# Mutating a nanobody against a RelE/ParE family toxin

The target is a type II toxin-antitoxin system RelE/ParE family toxin from Actinomycetes.

Target sequence: MTYEIVWSDGAIDHLAALNERHPEAAALITAGVYDLAANPRPANASRLGGSDVYRLLLGYYRVLYEVQDKTVTVDVLSVGRSDRAR

Starting nanobody, numbered sequentially along the chain: EVQLVESGGGLVQPGGSLRLSCAASGRTSKFALMAWYRQAPGKGRELVAGIVGFGIKNYADSVKGRFTISRDNAKNTLYLQMNSLRPEDTAVYYCAASTTIRVADGPFSESNFDYWGQGTLVTVSS

Modelled complex:
Amino acid sequence: MTYEIVWSDGAIDHLAALNERHPEAAALITAGVYDLAANPRPANASRLGGSDVYRLLLGYYRVLYEVQDKTVTVDVLSVGRSDRAR
Amino acid sequence: EVQLVESGGGLVQPGGSLRLSCAASGRTSKFALMAWYRQAPGKGRELVAGIVGFGIKNYADSVKGRFTISRDNAKNTLYLQMNSLRPEDTAVYYCAASTTIRVADGPFSESNFDYWGQGTLVTVSS
């Protein structure tokens, strides 16, 4: 079973801004998010506060996303730096 | 309503270059998946190049090393740089896009694209 991946406009903007300065990081993040289609809850992700929102860690960056199992969808919410892991 | 509009097609000699552009009118959606397809006279439509986000690019074998796909997020525009053009590159070129990435049959199956342009003609002839 594979999840559809929906990128919010905000998350695309974050990724595009990152690509301007660090294209290798943008490529890494693109690939990491793509892999969520096959496994929406990988070892490098943690659930936030008992919600359906997850934080995927990729080096110095993190991706916030939501897993919707009923619609088999991952909603990518934001991309940013992981200043302090929580 | 979002509409994709291609431009940059035309007549060019073998060995020449063209740059195709695809702009989204409406400007209310940003796309996670974009691609160029082409359809030669009497043939089916085929993938030329596709891009997932800003990192995963795929090229048809017939265009690898000659064509480069890129995008400008600020302008919501997709580009195809076509170098070393050959007569067999003659086709109508279509822009396609989606906000959703579907991976079961690969990201660049035609059914994965929600939006299509009307096409721009590229003719490569002596």

All structures and outcomes here are computed rather than measured, so real binding may differ.

## T99→L

Is T99→L in CDR3 expected to raise or lower binding relative to the parent, here the starting nanobody? Lower it, most likely. The threonine only grazes the target's I5, V6 and W7, and with leucine the complex cannot be modelled reliably. Such light contacts do not explain the loss.

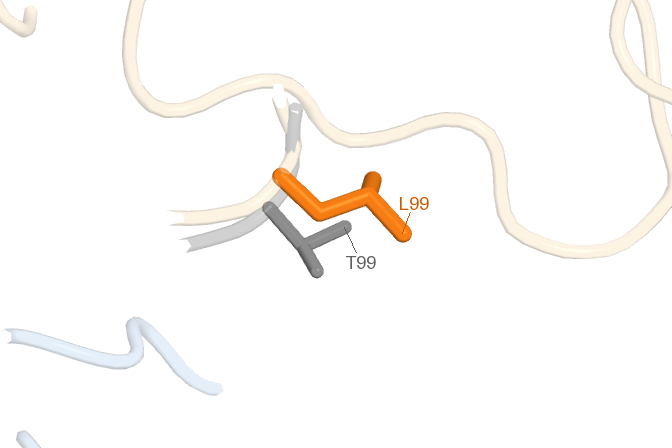
T99→L, with the old side chain gray and the new one orange; target residues, blue in other close-ups, are too distant to appear. Here and below, any dashes link polar atoms that lie close in one sampled model; the text counts only contacts that most of the models share.

## F54→H

Is F54→H in CDR2 favourable or unfavourable? Strongly unfavourable, the prediction says. The parent's phenylalanine rests against L15, A16 and N19 on a target helix, while the candidate has no dependable placement. Histidine keeps a ring but is probably too polar for this largely hydrophobic patch.

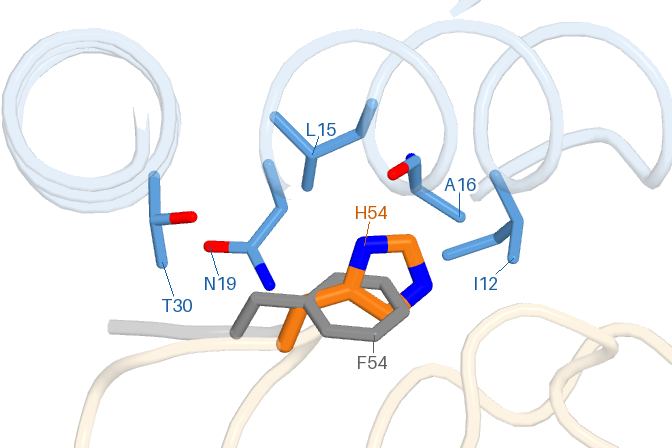
F54→H laid onto the parent's pose, beside the target's I12, L15, A16, N19 and T30.

## T100→Y

Would T100→Y give a better binder? No, a worse one is predicted. Threonine lies against E4 and V6 on a target strand, and where tyrosine would sit is uncertain. Its large ring may fit poorly where a compact, beta-branched residue does well.

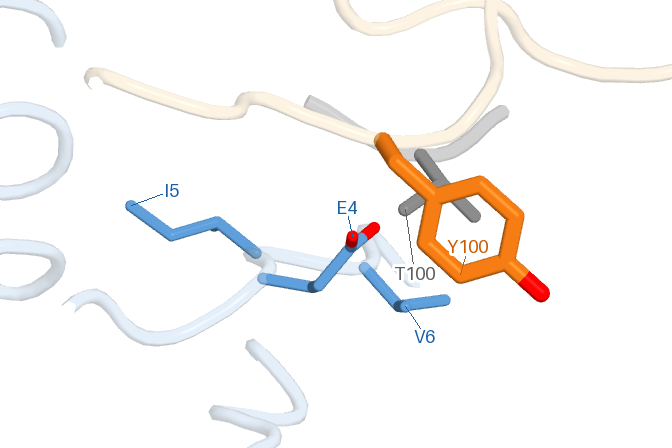
T100→Y beside the target's E4, I5 and V6.

## I101→F

Which is predicted to bind more tightly, the I101→F candidate or the parent? The parent, by a wide margin. Its I101 makes a backbone-to-backbone hydrogen bond with the target's I5 and leans on the target's Y34. The candidate's binding geometry is unresolved, but isoleucine's shape may matter more than added hydrophobic bulk.

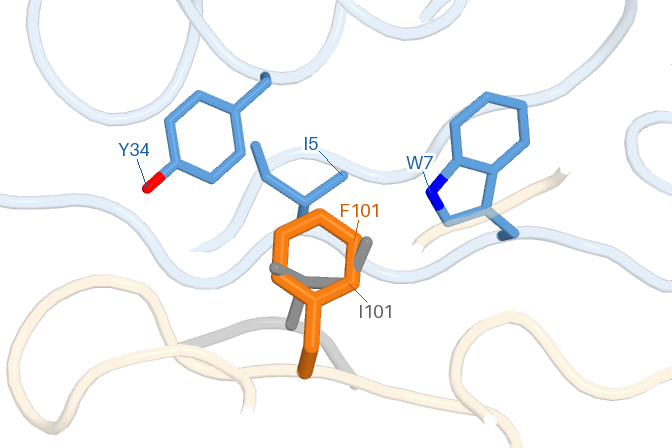
I101→F with the target's I5, W7 and Y34.

## I56→N and P107→G

Should I56→N with P107→G raise or lower binding? Lower it sharply, according to the prediction. In the parent, both residues touch the target's Y34, and I56 also meets its T30. The candidate cannot be placed with confidence. Asparagine adds polarity and glycine removes a rigid ring, so either could weaken the cover around that tyrosine.

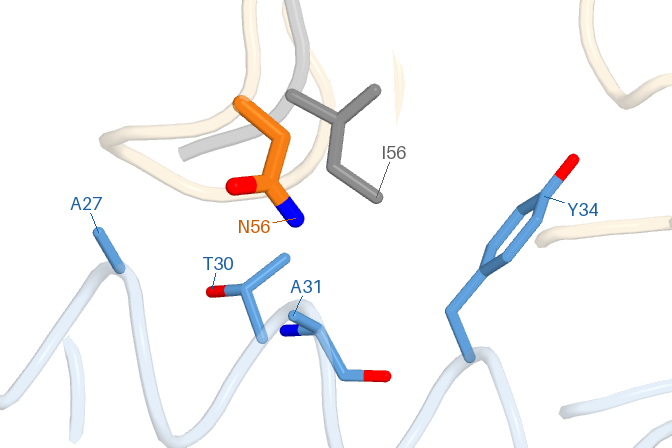
I56→N near the target's A27, T30, A31 and Y34.

## G55→D and I101→L

Is pairing G55→D with I101→L favourable for binding? It is predicted to be very unfavourable, and no trustworthy arrangement emerges. Aspartate brings a charge where glycine skims the target's A27 and T30, while leucine reshapes the side chain that meets the target's Y34. Either mutation could be responsible.

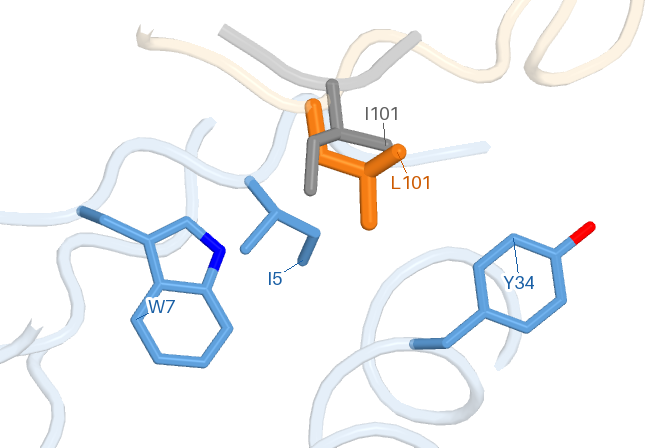
I101→L with the target's I5, W7 and Y34.

## N58→E

Would N58→E in CDR2 make a better binder? Yes, a better one is predicted. Neither asparagine nor glutamate keeps in consistent touch with the target, so the contacts offer no explanation. This candidate becomes the parent.

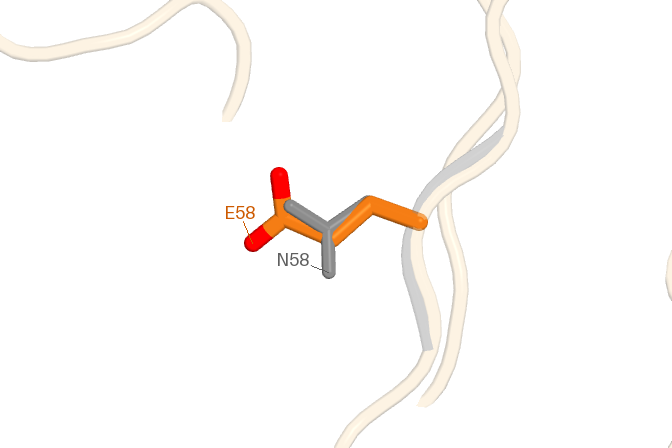
N58→E, with no target residue near enough to draw.

## G53→L

Which should bind more tightly, the G53→L candidate or the parent? The candidate, by a large predicted margin. Glycine scarcely reaches the target's L15 and T30, whereas leucine settles against both and against W7, probably filling vacant hydrophobic space.

The gain comes even though the binder's F54 loses a backbone hydrogen bond to the target's T30, and I56 loses contact with the target's Y34. F54 also picks up the target's I12. G53→L is carried forward.

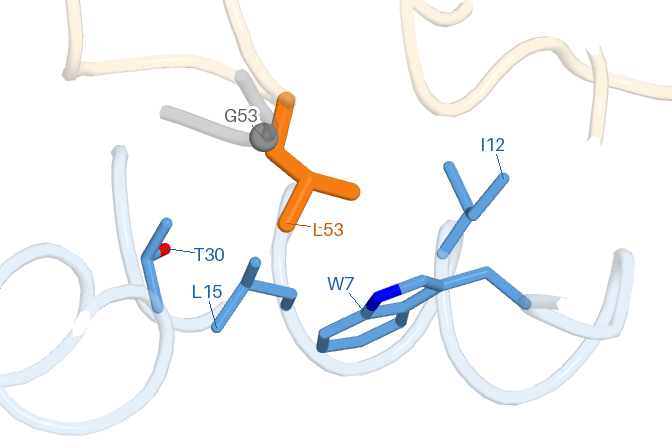
G53→L among the target's W7, I12, L15 and T30.

## A104→Q

Is A104→Q in CDR3 expected to raise or lower binding? Neither; it likely leaves binding about the same. Both side chains only brush the target's T2, so the longer glutamine seems to find nothing useful. The parent stays.

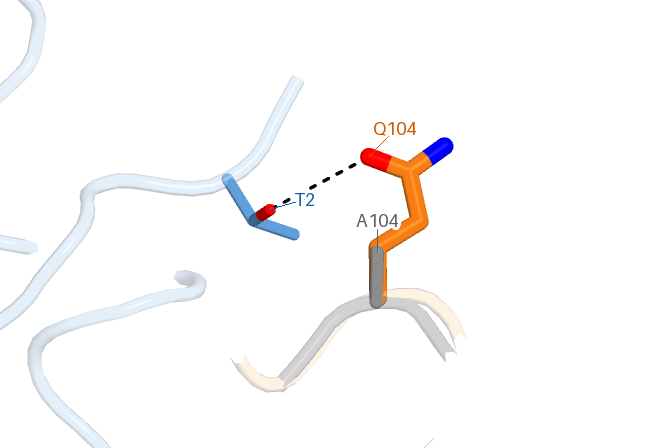
A104→Q next to the target's T2.

## K57→I and T100→V

Are K57→I and T100→V together favourable or unfavourable? Favourable, in the prediction. Binder position 57 has no lasting target contact before or after. Valine meets the target's E4 and V6 as threonine does, with a methyl replacing the hydroxyl, which may suit the nonpolar V6.

Elsewhere, the binder's V52, L53 and I56 gain contact with the target's T30, I12 and Y34, respectively. The target's W7 loses its contact with the binder's A32 and its backbone hydrogen bond with T99, and F54 leaves the target's I12. Neither mutation can be credited alone, and both join the parent.

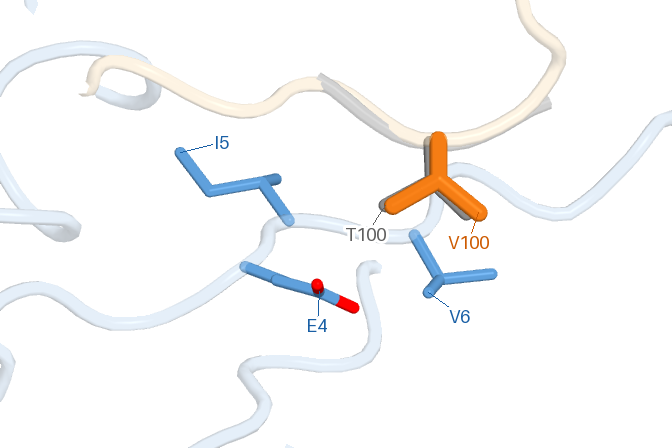
T100→V beside the target's E4, I5 and V6.

## K30→R

Would K30→R in CDR1 give a better binder? No, an equivalent one is expected. Like lysine, arginine forms a salt bridge with the target's D13, lies against its D9 and I12, and keeps a backbone hydrogen bond to D9. Either long, positive side chain appears to serve, and K30 stays.

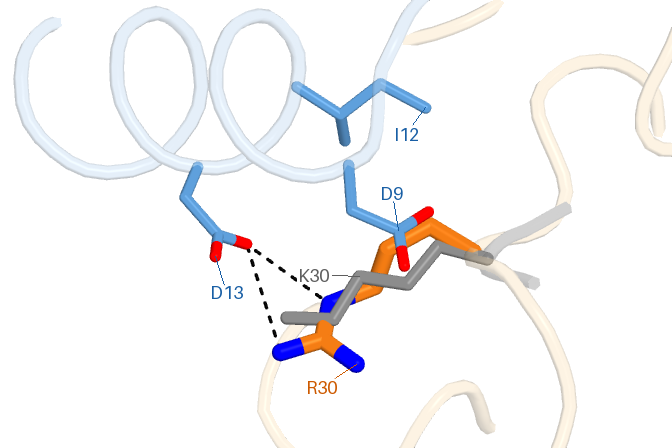
K30→R with the target's D9, I12 and D13.

## I101→S

Between the I101→S candidate and the parent, which is modelled as the tighter binder? The parent, by far. Serine preserves the backbone hydrogen bond to the target's I5 but loses its Y34, and the binder's V52 and L53 come away from the target's T30. Although F54 regains the target's I12, backbone pairing seems insufficient without the hydrophobic side chain.

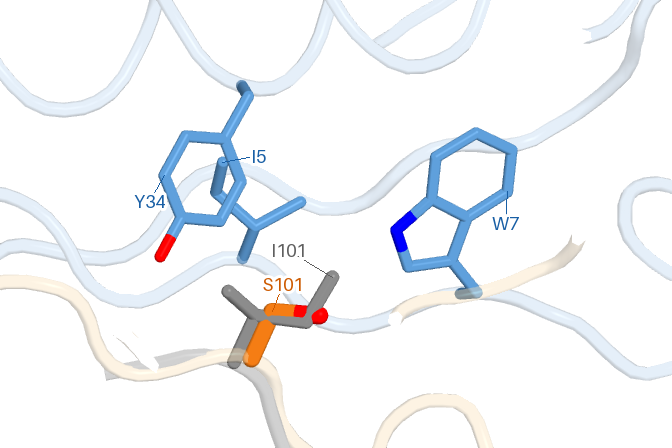
I101→S with the target's I5, W7 and Y34.

## F54→S

Is F54→S expected to strengthen or weaken binding? Weaken it greatly, most likely. Serine removes the ring that covers the target's L15, A16 and N19, and the docking becomes uncertain. Together with the histidine result, this suggests a need for a large nonpolar surface here.

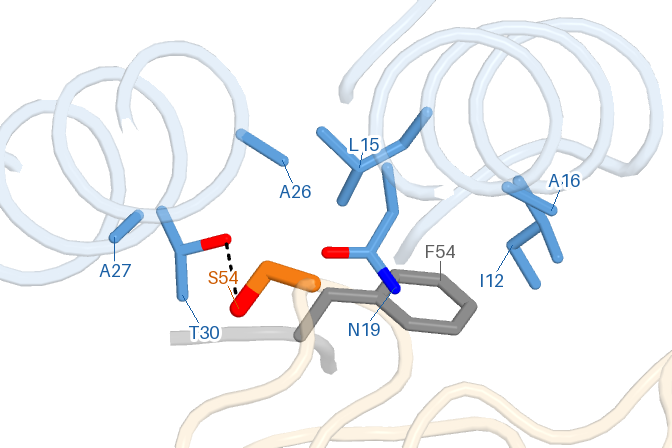
F54→S near target residues including L15, A16, N19 and T30.

## V52→I

Is V52→I in CDR2 favourable or unfavourable? Neither; it looks neutral in the prediction. Valine touches the target's T30, while isoleucine touches its Y34 instead. The trade appears roughly even, and the parent keeps valine.

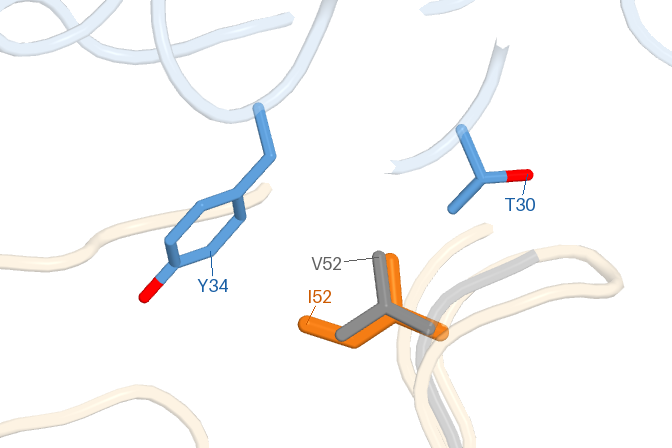
V52→I beside the target's T30 and Y34.

## F31→L and I56→H

Would F31→L with I56→H improve the binder? No, a much worse one is predicted. Binder position 31 only grazes the target's I12 either way, but histidine gives up I56's contacts with the target's T30 and Y34. F54 reaching the target's I12 does not compensate. I56→H looks the likelier cause, though it is not tested alone.

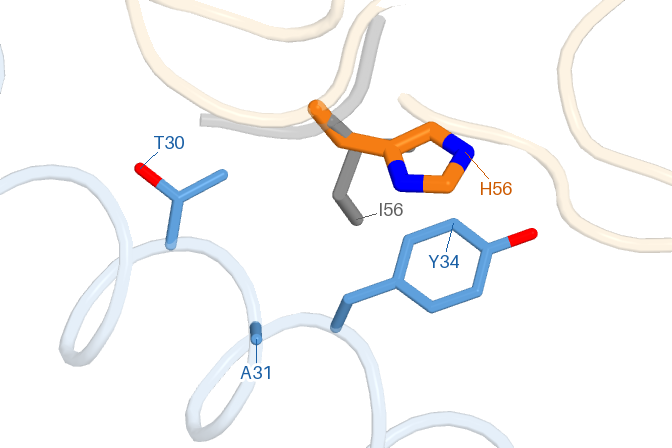
I56→H near the target's T30, A31 and Y34.

## I56→T and I101→F

Which is computed to bind more tightly, the parent or a candidate with I56→T and I101→F? The parent, by a long way. Threonine loses the target's Y34 and hardly reaches its T30. F101 keeps the backbone bond and the contact with the target's Y34 while also pressing against its I5, and F54 gains the target's I12.

The losses at position 56 may contribute, but I101→F alone also fares badly on the earlier parent. Extra contact need not mean a better fit.

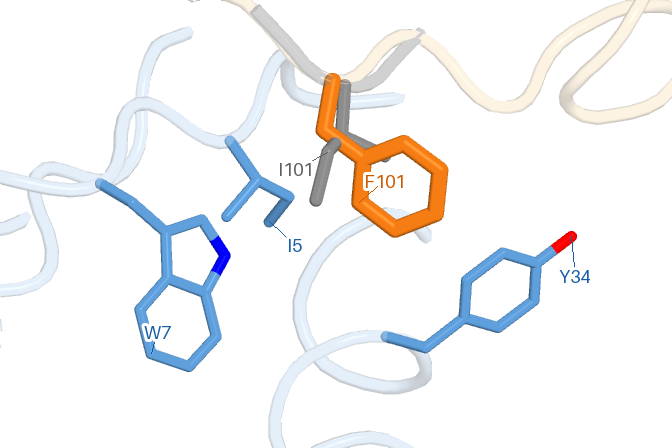
I101→F with the target's I5, W7 and Y34.

## I101→L and R102→Q

Are I101→L and R102→Q expected to raise or lower binding? Lower it substantially, most likely. Glutamine still lies against the target's E4, but a hydrogen bond replaces arginine's salt bridge. Leucine retains isoleucine's contacts and adds packing against the target's I5. Meanwhile, the binder's V52 leaves the target's T30, and A104 replaces V103 against the target's T2.

The lost charge pairing and leucine's different branching are both plausible causes, and this candidate cannot separate them.

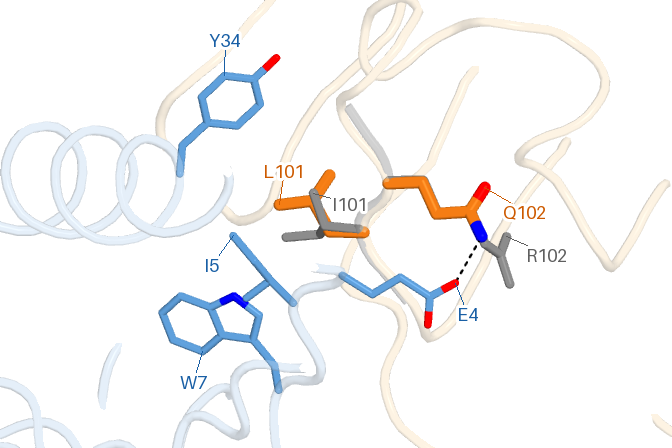
I101→L and R102→Q with the target's E4, I5, W7 and Y34.

## What this target wants from a binder

The best design carries G53→L, K57→I, N58→E and T100→V. It is predicted to bind far better than the starting nanobody, with a confidently modelled interface.

Final sequence: EVQLVESGGGLVQPGGSLRLSCAASGRTSKFALMAWYRQAPGKGRELVAGIVLFGIIEYADSVKGRFTISRDNAKNTLYLQMNSLRPEDTAVYYCAASTVIRVADGPFSESNFDYWGQGTLVTVSS

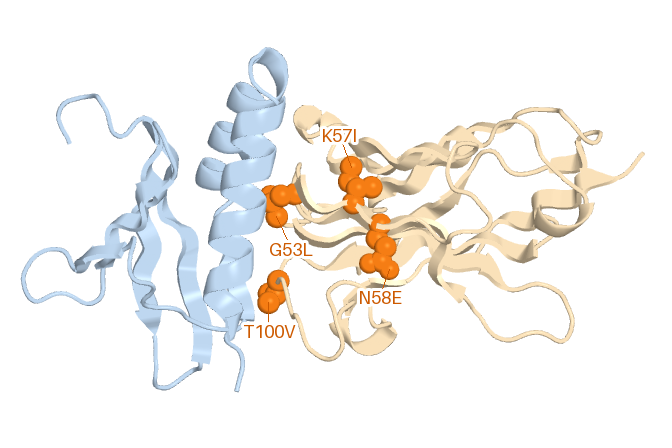
The final complex, with the target pale blue, the binder pale orange and side chains that differ from the start as orange spheres.

On the target's helices, the predictions favour hydrophobic side chains from CDR2. L53 spans the target's I12, L15 and T30 and reaches W7 on the strand, while F54 covers its L15, A16 and N19. I56 meets the target's T30 and Y34. Every polar replacement of I56 fares badly, though always alongside another mutation.

Along the target's strand, they favour beta-branched residues in CDR3: V100 against the target's E4 and V6, and especially I101, which pairs with the backbone of its I5. The binder's I101, V103 and P107 all gather around the target's Y34.

Around this core, the best design pairs positive side chains with target acids, K30 (or arginine) with D13 and R102 with E4, and its framework N73 also hydrogen-bonds to the target's D13. The binder's E58 is favoured for reasons the contacts do not reveal.

The predictions argue against polar residues at binder position 54, serine or phenylalanine at 101, leucine at 99 and tyrosine at 100. They favour preserving the existing hydrophobic contacts and filling the space beside them, as leucine appears to do at position 53.